The binder covers a broad surface of its target, a PD-(D/E)XK endonuclease-like domain-containing protein from Actinomycetota. That surface runs across several helices and the loops beside them, mixing hydrophobic patches with many charged side chains.

Target sequence: MTSAVYQTPVTLSPSRISNFRTCPLQFRFASIEKLPQPPQIHLVKGNFVHRVLELLLGNEPEHRTVEAARQAFDKTRAEYEPSARFKALGLSPDASEAFFKDSRELVNGYYRMENPRNAKIIGLELRLDSDFGKFKLGGIIDRLEYNEKNELVVSDYKTGKVPDARFGANKMDNMHIYASLCLRERGELPKRLRLMYLKSSTPIEVEVTPESNAACESAAIETFDQIDASCQSGQFATKKSGLCNFCAYKQWCPEFGGDDSLAKIEAPNIYPTFERD

Starting 92-residue minibinder: MAVYKATDAKGKERFFLIDGDNLRYNADGDDDLARLRSALRDFAKSKGLEIPMSNPTIPELFSFLGEELDEDEALELVQAIAKRFGATLEQL

Co-folded model of the target and the binder:
């Protein structure tokens, strides 16, 4: 009889897979032990803008007007300002107004990319989960749609600028997981993956092929096997890199003289805790 | 994505992350926040950027600049900060 030190997660997501690949110990803290970490302005702003666009595009095409966008924005602002996550940012009044001004400019940037009345929406914030046998792979797709050529497209809004190739990692890896989920759950492999960079009004697209889908699925299964092995043994490797200087859990990392057993006790006393959604 | 370390003559280390619009700063221990703030404001001015906050925190300044600067300009900012602190800069 073999006892697991940690219970292996039954469900993985693109972010959980990415976290483990970045650092297994960080994955243990964030995904297994679910320790809190400080909120980040750009992430909260991203969530805010995604919600505005979800509300706008949830209207029938003829009702996706500039006025509807303003209403969606005002409604989302009314939801966010009192929320614990937004308050935890600790923004000064001027910084809070700058946050919403910039968010409005991002929504305006969206309008320069397309006319929302023309978007053939299949799903917004669409949850898909697929059974891979040993685990379920799941995620939430910002937008699933048909383009002008009637091709199925997975689209994701990005509130930042287009990464320079010299600085950027391939941002499409997580998007390939969504294509696999679409195939398994809807029976149709998306033809394209599309990142919509709102600030510069710039789309980046790649084609999906049976080969890229198969590679993505194999990599996800391999990562799950590694997660499972770590959960069984209790051994979560550290992965020292420059990113460690921005890790919320650095103070408990053995690579930096920390005691990883203390993170569960101490992190809730340092970082804000939010209601789970 | 790029991470930089600036080390000044006293061995103080300052870290910068450039990942698209995600421009982040961290330093262990005591830090000269007044000089850092001055460097950030001077750089924004040199790029013709108006900071919309009257008394921003350091995270608010980096968030604003990360959104306004492209990655080449963000590296220029990191270099300017390193110069302001008399620090040697290396990419990690």
């Amino acid at each position: 009889m073999t006892s697991a030190v940690y219970q292996t997660p039954v469900t993985l997501s693109p972010s959980r897979i990415s976290n483990f690949r970045t650092c297994p110990l960080q994955f243990r803290f964030a995904s297994i032990e679910k320790l809190p970490q400080p909120p980040q302005i750009h992430l909260v702003k991203g969530n805010f803008v995604h919600r505005v666009l979800e509300l706008l595009l949830g209207n029938e095409p003829e009702h996706r007007t500039v006025e509807a966008a303003r209403q969606a924005f005002d409604k989302t602002r009314a939801e966010y300002e009192p929320s614990a996550r937004f308050k935890a940012l600790g923004l000064s009044p001027d910084a809070s107004e700058a946050f919403f001004k910039d968010s409005r400019e991002l929504v305006n940037g969206y309008y320069r990319m397309e006319n929302p009345r023309n978007a053939k929406i299949i799903g917004l914030e669409l949850r898909l989960d697929s059974d891979f046998g040993k685990f379920k792979l799941g995620g939430i797709i910002d937008r699933l749609e048909y383009n002008e050529k009637n091709e199925l497209v997975v689209s994701d809004y990005k509130t930042g600028k287009v990464p320079d190739a010299r600085f950027g990692a391939n941002k499409m890896d997580n998007m390939h997981i969504y294509a696999s989920l679409c195939l398994r759950e809807r029976g149709e492999l998306p033809k394209r993956l599309r990142l919509m960079y709102l600030k510069s009004s710039t789309p980046i697209e790649v084609e999906v092929t049976p080969e890229s889908n198969a590679a993505c699925e194999s990599a996800a299964i391999e990562t799950f096997d590694q997660i499972d092995a770590s959960c069984q043994s209790g051994q979560f490797a550290t992965k020292k890199s420059g990113l460690c200087n921005f890790c919320a859990y650095k103070q408990w990392c053995p690579e930096f003289g920390g005691d990883d057993s203390l993170a569960k006790i101490e992190a809730p006393n340092i970082y804000p805790t939010f209601e789970r959604d | 994505m790029a991470v930089y370390k600036a080390t000044d003559a006293k061995g103080k280390e300052r870290f910068f992350l450039i990942d698209g619009d995600n421009l982040r700063y961290n330093a262990d221990g005591d830090d000269d926040l007044a000089r850092l703030r001055s460097a950030l404001r001077d750089f924004a001015k040199s790029k013709g950027l108006e900071i919309p906050m009257s008394n921003p925190t350091i995270p608010e300044l980096f968030s604003f600049l990360g959104e306004e600067l492209d990655e080449d300009e963000a590296l220029e900012l990191v270099q300017a900060i390193a110069k302001r602190f008399g620090a040697t800069l290396e990419q990690l």

All structures and outcomes here come from computational prediction of the interface, with nothing measured. Each trial edits the incumbent, meaning the best design so far. Edited residues always belong to the binder, and the partners they contact belong to the target.

## Trial 1: I18M/P52W

Ile18, on strand 2, rests against the target's Phe167, while Pro52, in a loop, touches Ala98. The I18M/P52W variant is predicted to bind far worse, so the starting design stays. The variant cannot be placed reliably, leaving no new contacts to inspect. Swapping a compact, rigid proline for tryptophan could disturb the loop, but either edit may be responsible.

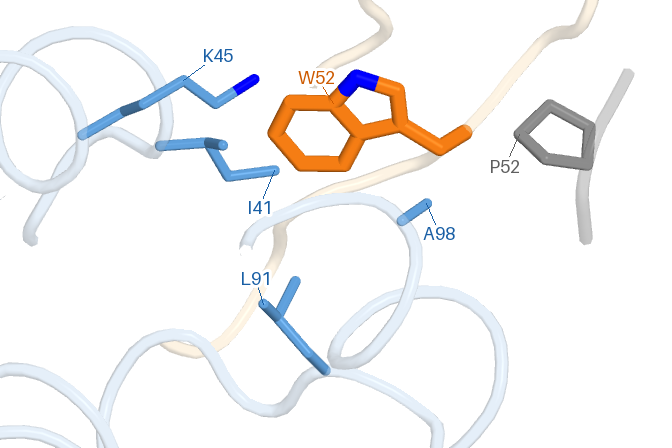
P52W laid onto the earlier pose, with the old side chain gray, the new one orange, and target residues Ile41, Lys45, Leu91 and Ala98 blue. These views use one predicted model apiece and draw its polar contacts as dashes; the text follows the consensus of the predictions, so the two can differ.

## Trial 2: E60H/L69D

Glu60, on helix 2, lies against Leu91 and Ala95 and hydrogen-bonds to the Ser92 backbone. The backbone of loop residue Leu69 bonds to Lys161. Predicted affinity comes out far behind the incumbent's, and the edits are dropped. Again there is no dependable pose. Histidine may lose the Ser92 bond, or aspartate may unsettle the loop.

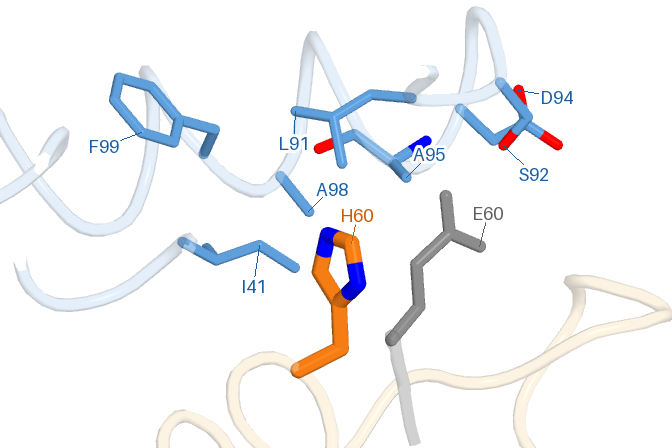
E60H laid onto the earlier pose, near target Leu91, Ser92 and Ala95.

## Trial 3: L33T/D72E

Leu33, on helix 1, has no lasting target contact. Asp72, on helix 3, forms a salt bridge with Arg166 but sits near the negative Asp164. According to the prediction, L33T/D72E makes the binder better at holding the target, and it becomes the incumbent.

Glu72 keeps the bridge without the close approach to Asp164, and binder Arg24 gains a hydrogen bond to Gln40. The longer acid plausibly eases repulsion, although Thr33, still off the interface, could contribute indirectly.

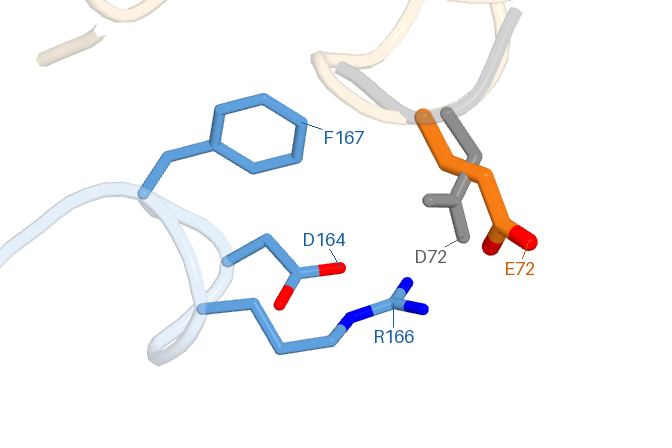
D72E with target Asp164, Arg166 and Phe167.

## Trial 4: D21N/R24A/E71A

Loop residue Asp21 touches Gly160. Arg24, on strand 3, bonds to Gln40 and leans on Phe246, while Glu71, on helix 3, bonds to the Asp164 backbone and touches Phe167. This variant is modelled to bind worse and is set aside.

Asn21 and Ala24 retain their packing, but Ala71 loses contact. The Gln40 bond goes, as does the one from binder Asn22 to His42. Losing these hydrogen bonds is a likely cost.

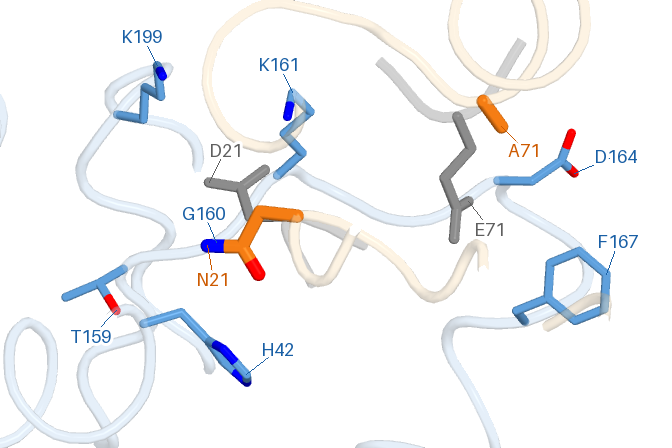
D21N/E71A with target Gly160, Lys161, Asp164 and Phe167.

## Trial 5: L17M/N22Q/E68D

Leu17, on strand 2, contacts Phe246, and Asn22, on strand 3, hydrogen-bonds to His42. Glu68, on helix 2, sits near Asp102 and bonds to Lys161 through its backbone. Computed affinity falls far behind, so the incumbent stands.

Met17 and Gln22 keep their partners, Asp68 trades the Lys161 bond for a salt bridge with Lys199, and binder Arg24 loses Gln40. These modest changes do not readily explain so large a drop.

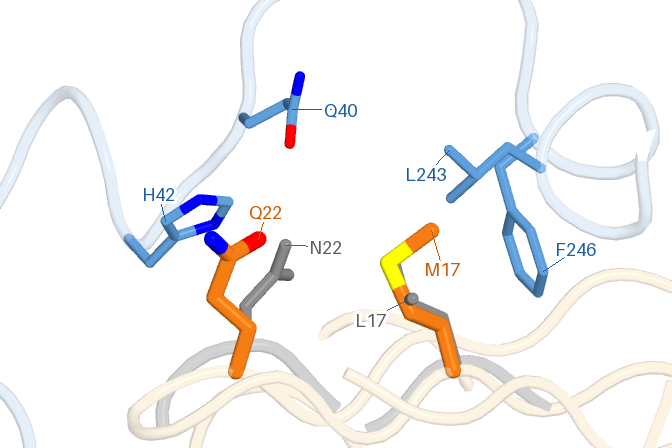
L17M/N22Q with target Gln40, His42, Leu243 and Phe246.

## Trial 6: A27V/S54K/E67N

In the loops, Ala27 makes no persistent contact, while Ser54 bonds to Asp94 through both backbone and side chain. Glu67, on helix 2, pairs with Lys45 and makes a backbone bond to Lys199, but lies close to Asp102. The prediction has this variant holding the target better, and all three edits carry forward.

Asn67 gives up the salt bridge and adds side-chain hydrogen bonds to Asp102 and Lys199. A neutral amide both donates and accepts, which probably suits a spot between opposite charges. Lys54 keeps only the backbone bond, Val27 stays off the target, and binder Asp21 gains a salt bridge with Lys161. No single edit can be given the credit.

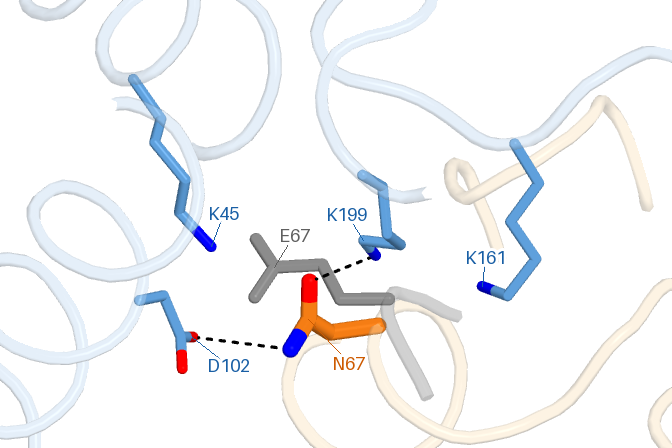
E67N with target Lys45, Asp102, Lys161 and Lys199.

## Trial 7: E68M/E71Q

Glu68 sits near Asp102. Glu71 touches Phe167 and bonds to the Asp164 backbone, close to that residue's negative charge. The E68M/E71Q variant is expected to bind worse and is not kept.

Met68 has no stable contact, and Gln71 stays on Phe167 but bonds to the Val162 backbone instead. The original bond may be worth more than relief from either repulsion.

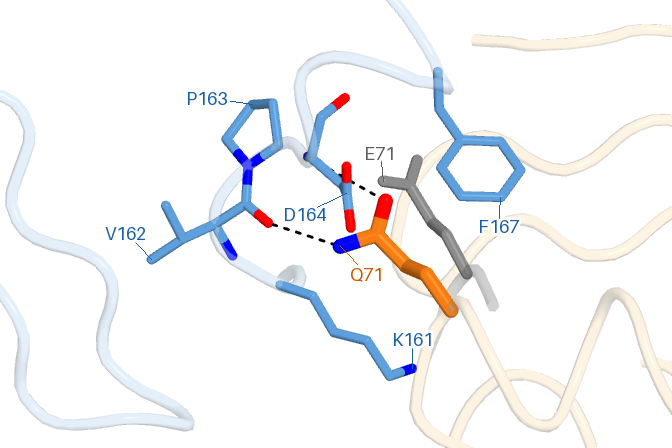
E71Q with target Val162, Asp164 and Phe167.

## Trial 8: F15L/E71R

Phe15, on strand 2, packs against Asn245 and Phe246, and Glu71 engages Asp164 and Phe167. Set against the incumbent, the variant's predicted affinity is far lower, and it is dropped.

Leu15 keeps both partners. Arg71 loses its contacts and brings positive charge near Arg166, while binder Met1, Ala2 and Ile18 all let go of Phe167. Repulsion may be displacing this edge of the interface.

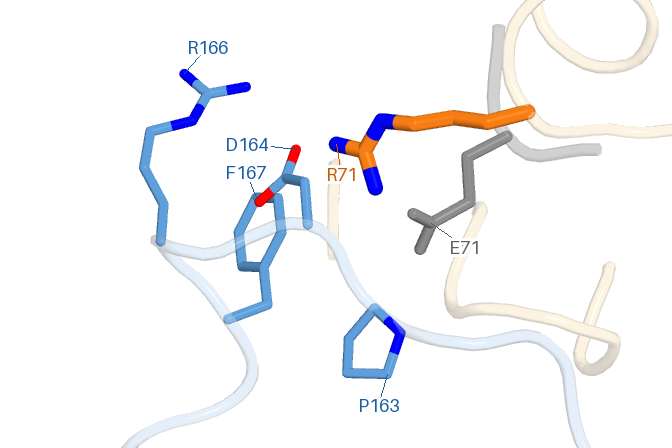
E71R with target Asp164, Arg166 and Phe167.

## Trial 9: N22K/E72K

Asn22 touches and hydrogen-bonds to His42, and Glu72 pairs with Arg166. According to the prediction, N22K/E72K makes the binder far worse at holding the target, so the incumbent remains.

Both lysines still touch their partners, but the hydrogen bond and salt bridge are gone, which likely contributes. Binder Ile18 also loses Phe167, and binder Asp21 loses its packing and hydrogen bond with Lys161.

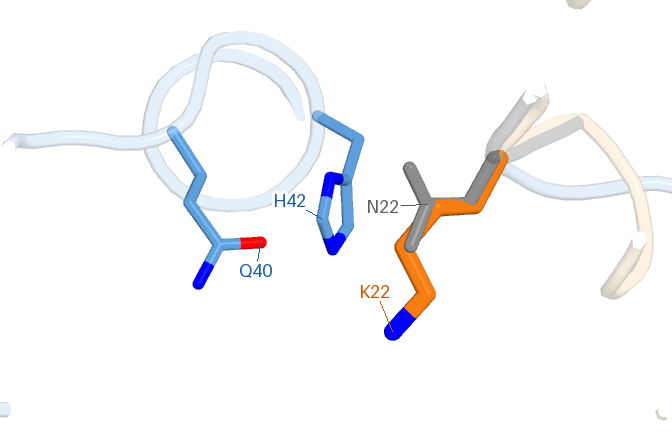
N22K with target Gln40 and His42.

## Trial 10: M1P/P59V

Met1, at the N-terminus, touches Leu243 and shares a backbone hydrogen bond with Phe167. Pro59, on helix 2, has no lasting contact. The M1P/P59V variant is predicted to bind better and takes over as incumbent.

Pro1 still touches Leu243, the backbone bond to Phe167 comes from binder Ala2 in this design, and Val59 just grazes Ile41. The contacts explain little here. A stiffer terminus or a more regular helix might help.

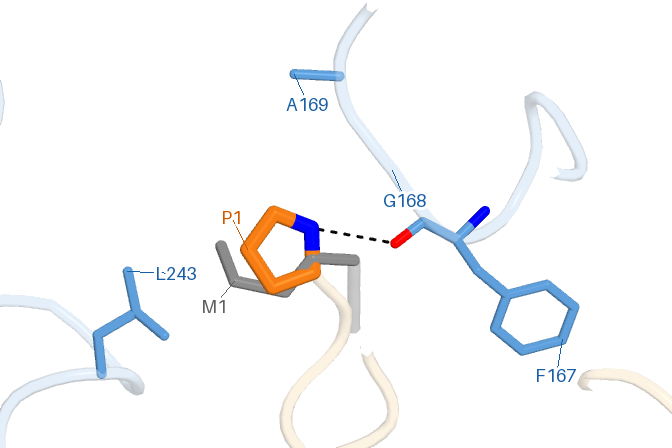
M1P with target Phe167, Gly168, Ala169 and Leu243.

## Trial 11: A2E/F15P/N67D

Ala2, on strand 1, lies against Phe167 and bonds to its backbone. Phe15 covers Asn245 and Phe246, and Asn67 links Asp102 and Lys199. Modelled affinity comes out far behind, and the edits are discarded.

No trustworthy pose emerges. Proline could disrupt strand 2, and Asp67 would restore negative charge beside Asp102, but these effects cannot be separated from that of Glu2.

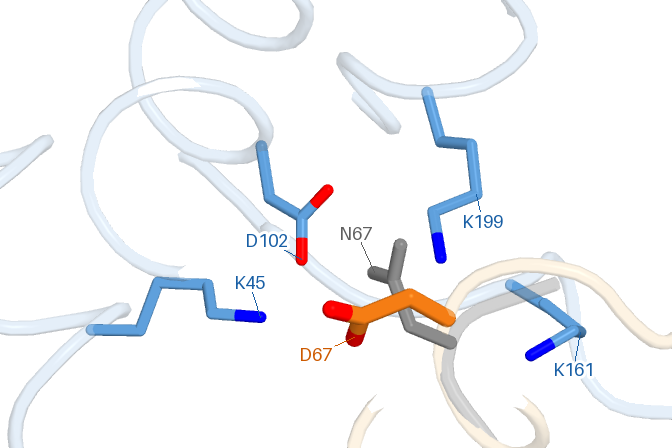
N67D laid onto the earlier pose, near target Lys45, Asp102 and Lys199.

## Trial 12: F15Q/K54L/V59F

Phe15 sits on Asn245 and Phe246, the Lys54 backbone bonds to Asp94, and Val59 brushes Ile41. The prediction leaves this variant much less able to hold the target, and the incumbent stays.

Gln15 keeps its partners and adds a hydrogen bond to Asn245. Leu54 retains the backbone bond, while Phe59 only skims Ile41, Leu89 and Leu91. The contacts show no clear cause, though losing an aromatic ring beside Phe246, or positive charge near Asp94, could matter.

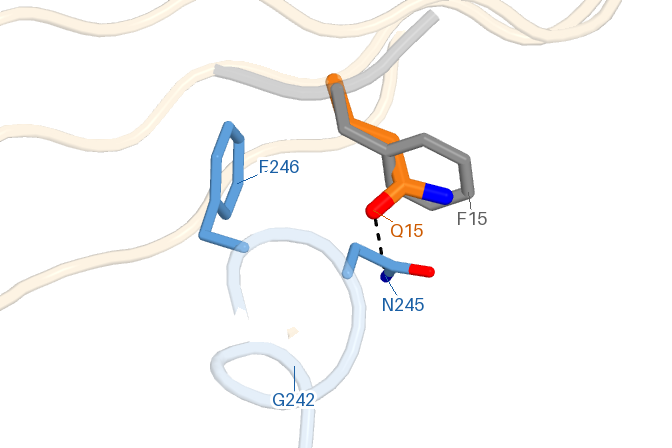
F15Q with target Gly242, Asn245 and Phe246.

## Trial 13: D21W/N22H

Asp21 now touches Gly160, bonds to the Lys161 backbone and forms salt bridges with Lys161 and Lys199. Asn22 bonds to His42. The D21W/N22H variant is computed to bind worse and is left behind.

His22 preserves the His42 bond. Trp21 rests on Gly160 and Lys171 but cannot form salt bridges, a loss that probably outweighs a new backbone bond from binder Gly20 to Lys161.

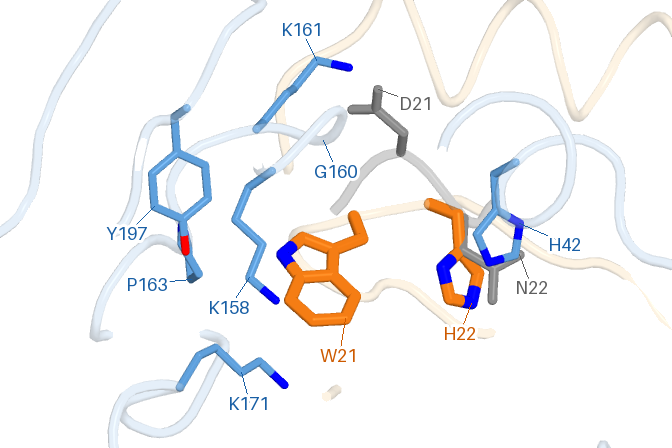
D21W/N22H with target His42, Gly160, Lys161 and Lys171.

## Trial 14: V3Q/D70W

Val3, on strand 1, nestles against Gly242 and Leu243, and loop residue Asp70 touches Lys161. Predicted affinity trails the incumbent's by a wide margin, so neither edit is kept.

Both new residues keep the same partners, leaving the drop unexplained by contacts. A polar amide may suit the Leu243 patch poorly, and tryptophan removes an acid beside a lysine.

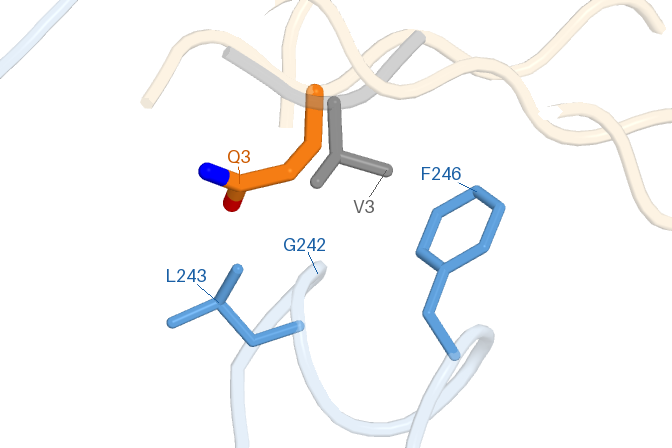
V3Q with target Gly242, Leu243 and Phe246.

## Trial 15: L17A/R24M

Leu17 and Arg24 both press on Phe246 from the binder's strands. According to the prediction, L17A/R24M weakens the binder's hold, and the incumbent stands.

Both replacements still reach Phe246. Binder Asp21 gains packing with Lys199, but binder Asn22 loses its His42 bond, as it did in the variant containing R24A. Arg24 may help position Asn22, and alanine probably covers Phe246 less fully than leucine.

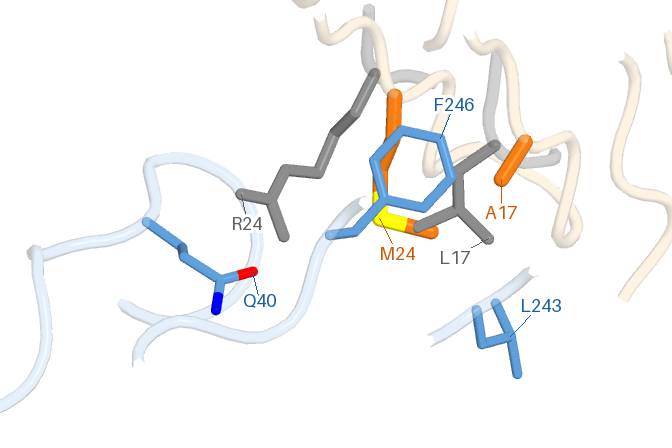
L17A/R24M with target Gln40, Leu243 and Phe246.

## The final design and what the target favors

The best design is the one from trial 10, which carries M1P/A27V/L33T/S54K/P59V/E67N/D72E. It has a confidently modelled interface and is predicted to bind far better than the start.

Final sequence: PAVYKATDAKGKERFFLIDGDNLRYNVDGDDDTARLRSALRDFAKSKGLEIPMKNPTIVELFSFLGNELDEEEALELVQAIAKRFGATLEQL

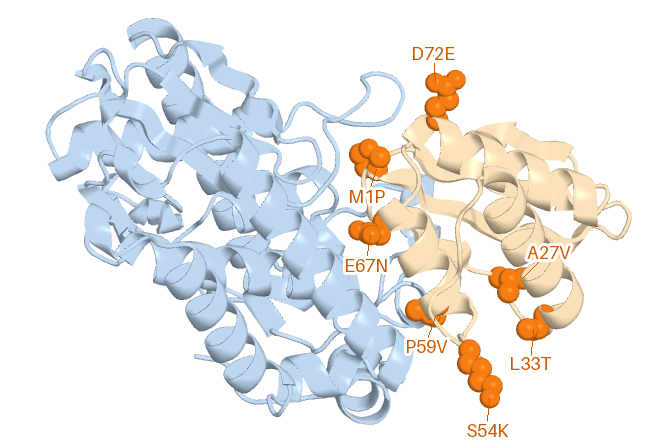
The final complex, with the target pale blue, the binder pale orange and side chains that differ from the start as orange spheres.

Every trial combined edits, so preferences at single positions are inferences. The predictions favor covering two target phenylalanines. Phe246 is met by binder Phe15, Leu17, Arg24 and Asn26, with nonpolar Pro1 and Val3 on nearby Leu243. Phe167 is met by binder Ala2, Ile18, Glu71 and Leu75.

Around those patches, they favor closely matched polar groups on the binder: aspartate at 21 for Lys161 and Lys199, asparagine at 22 for His42, and a neutral amide at 67 between Asp102 and Lys199. Glutamate is favored at 60 for Ser92, at 71 for the Asp164 backbone and at 72 for Arg166.

They argue against positive charge at binder positions 71 and 72, an acid at 67, replacing the ring at 15, and tryptophan in the loops at 21, 52 or 70.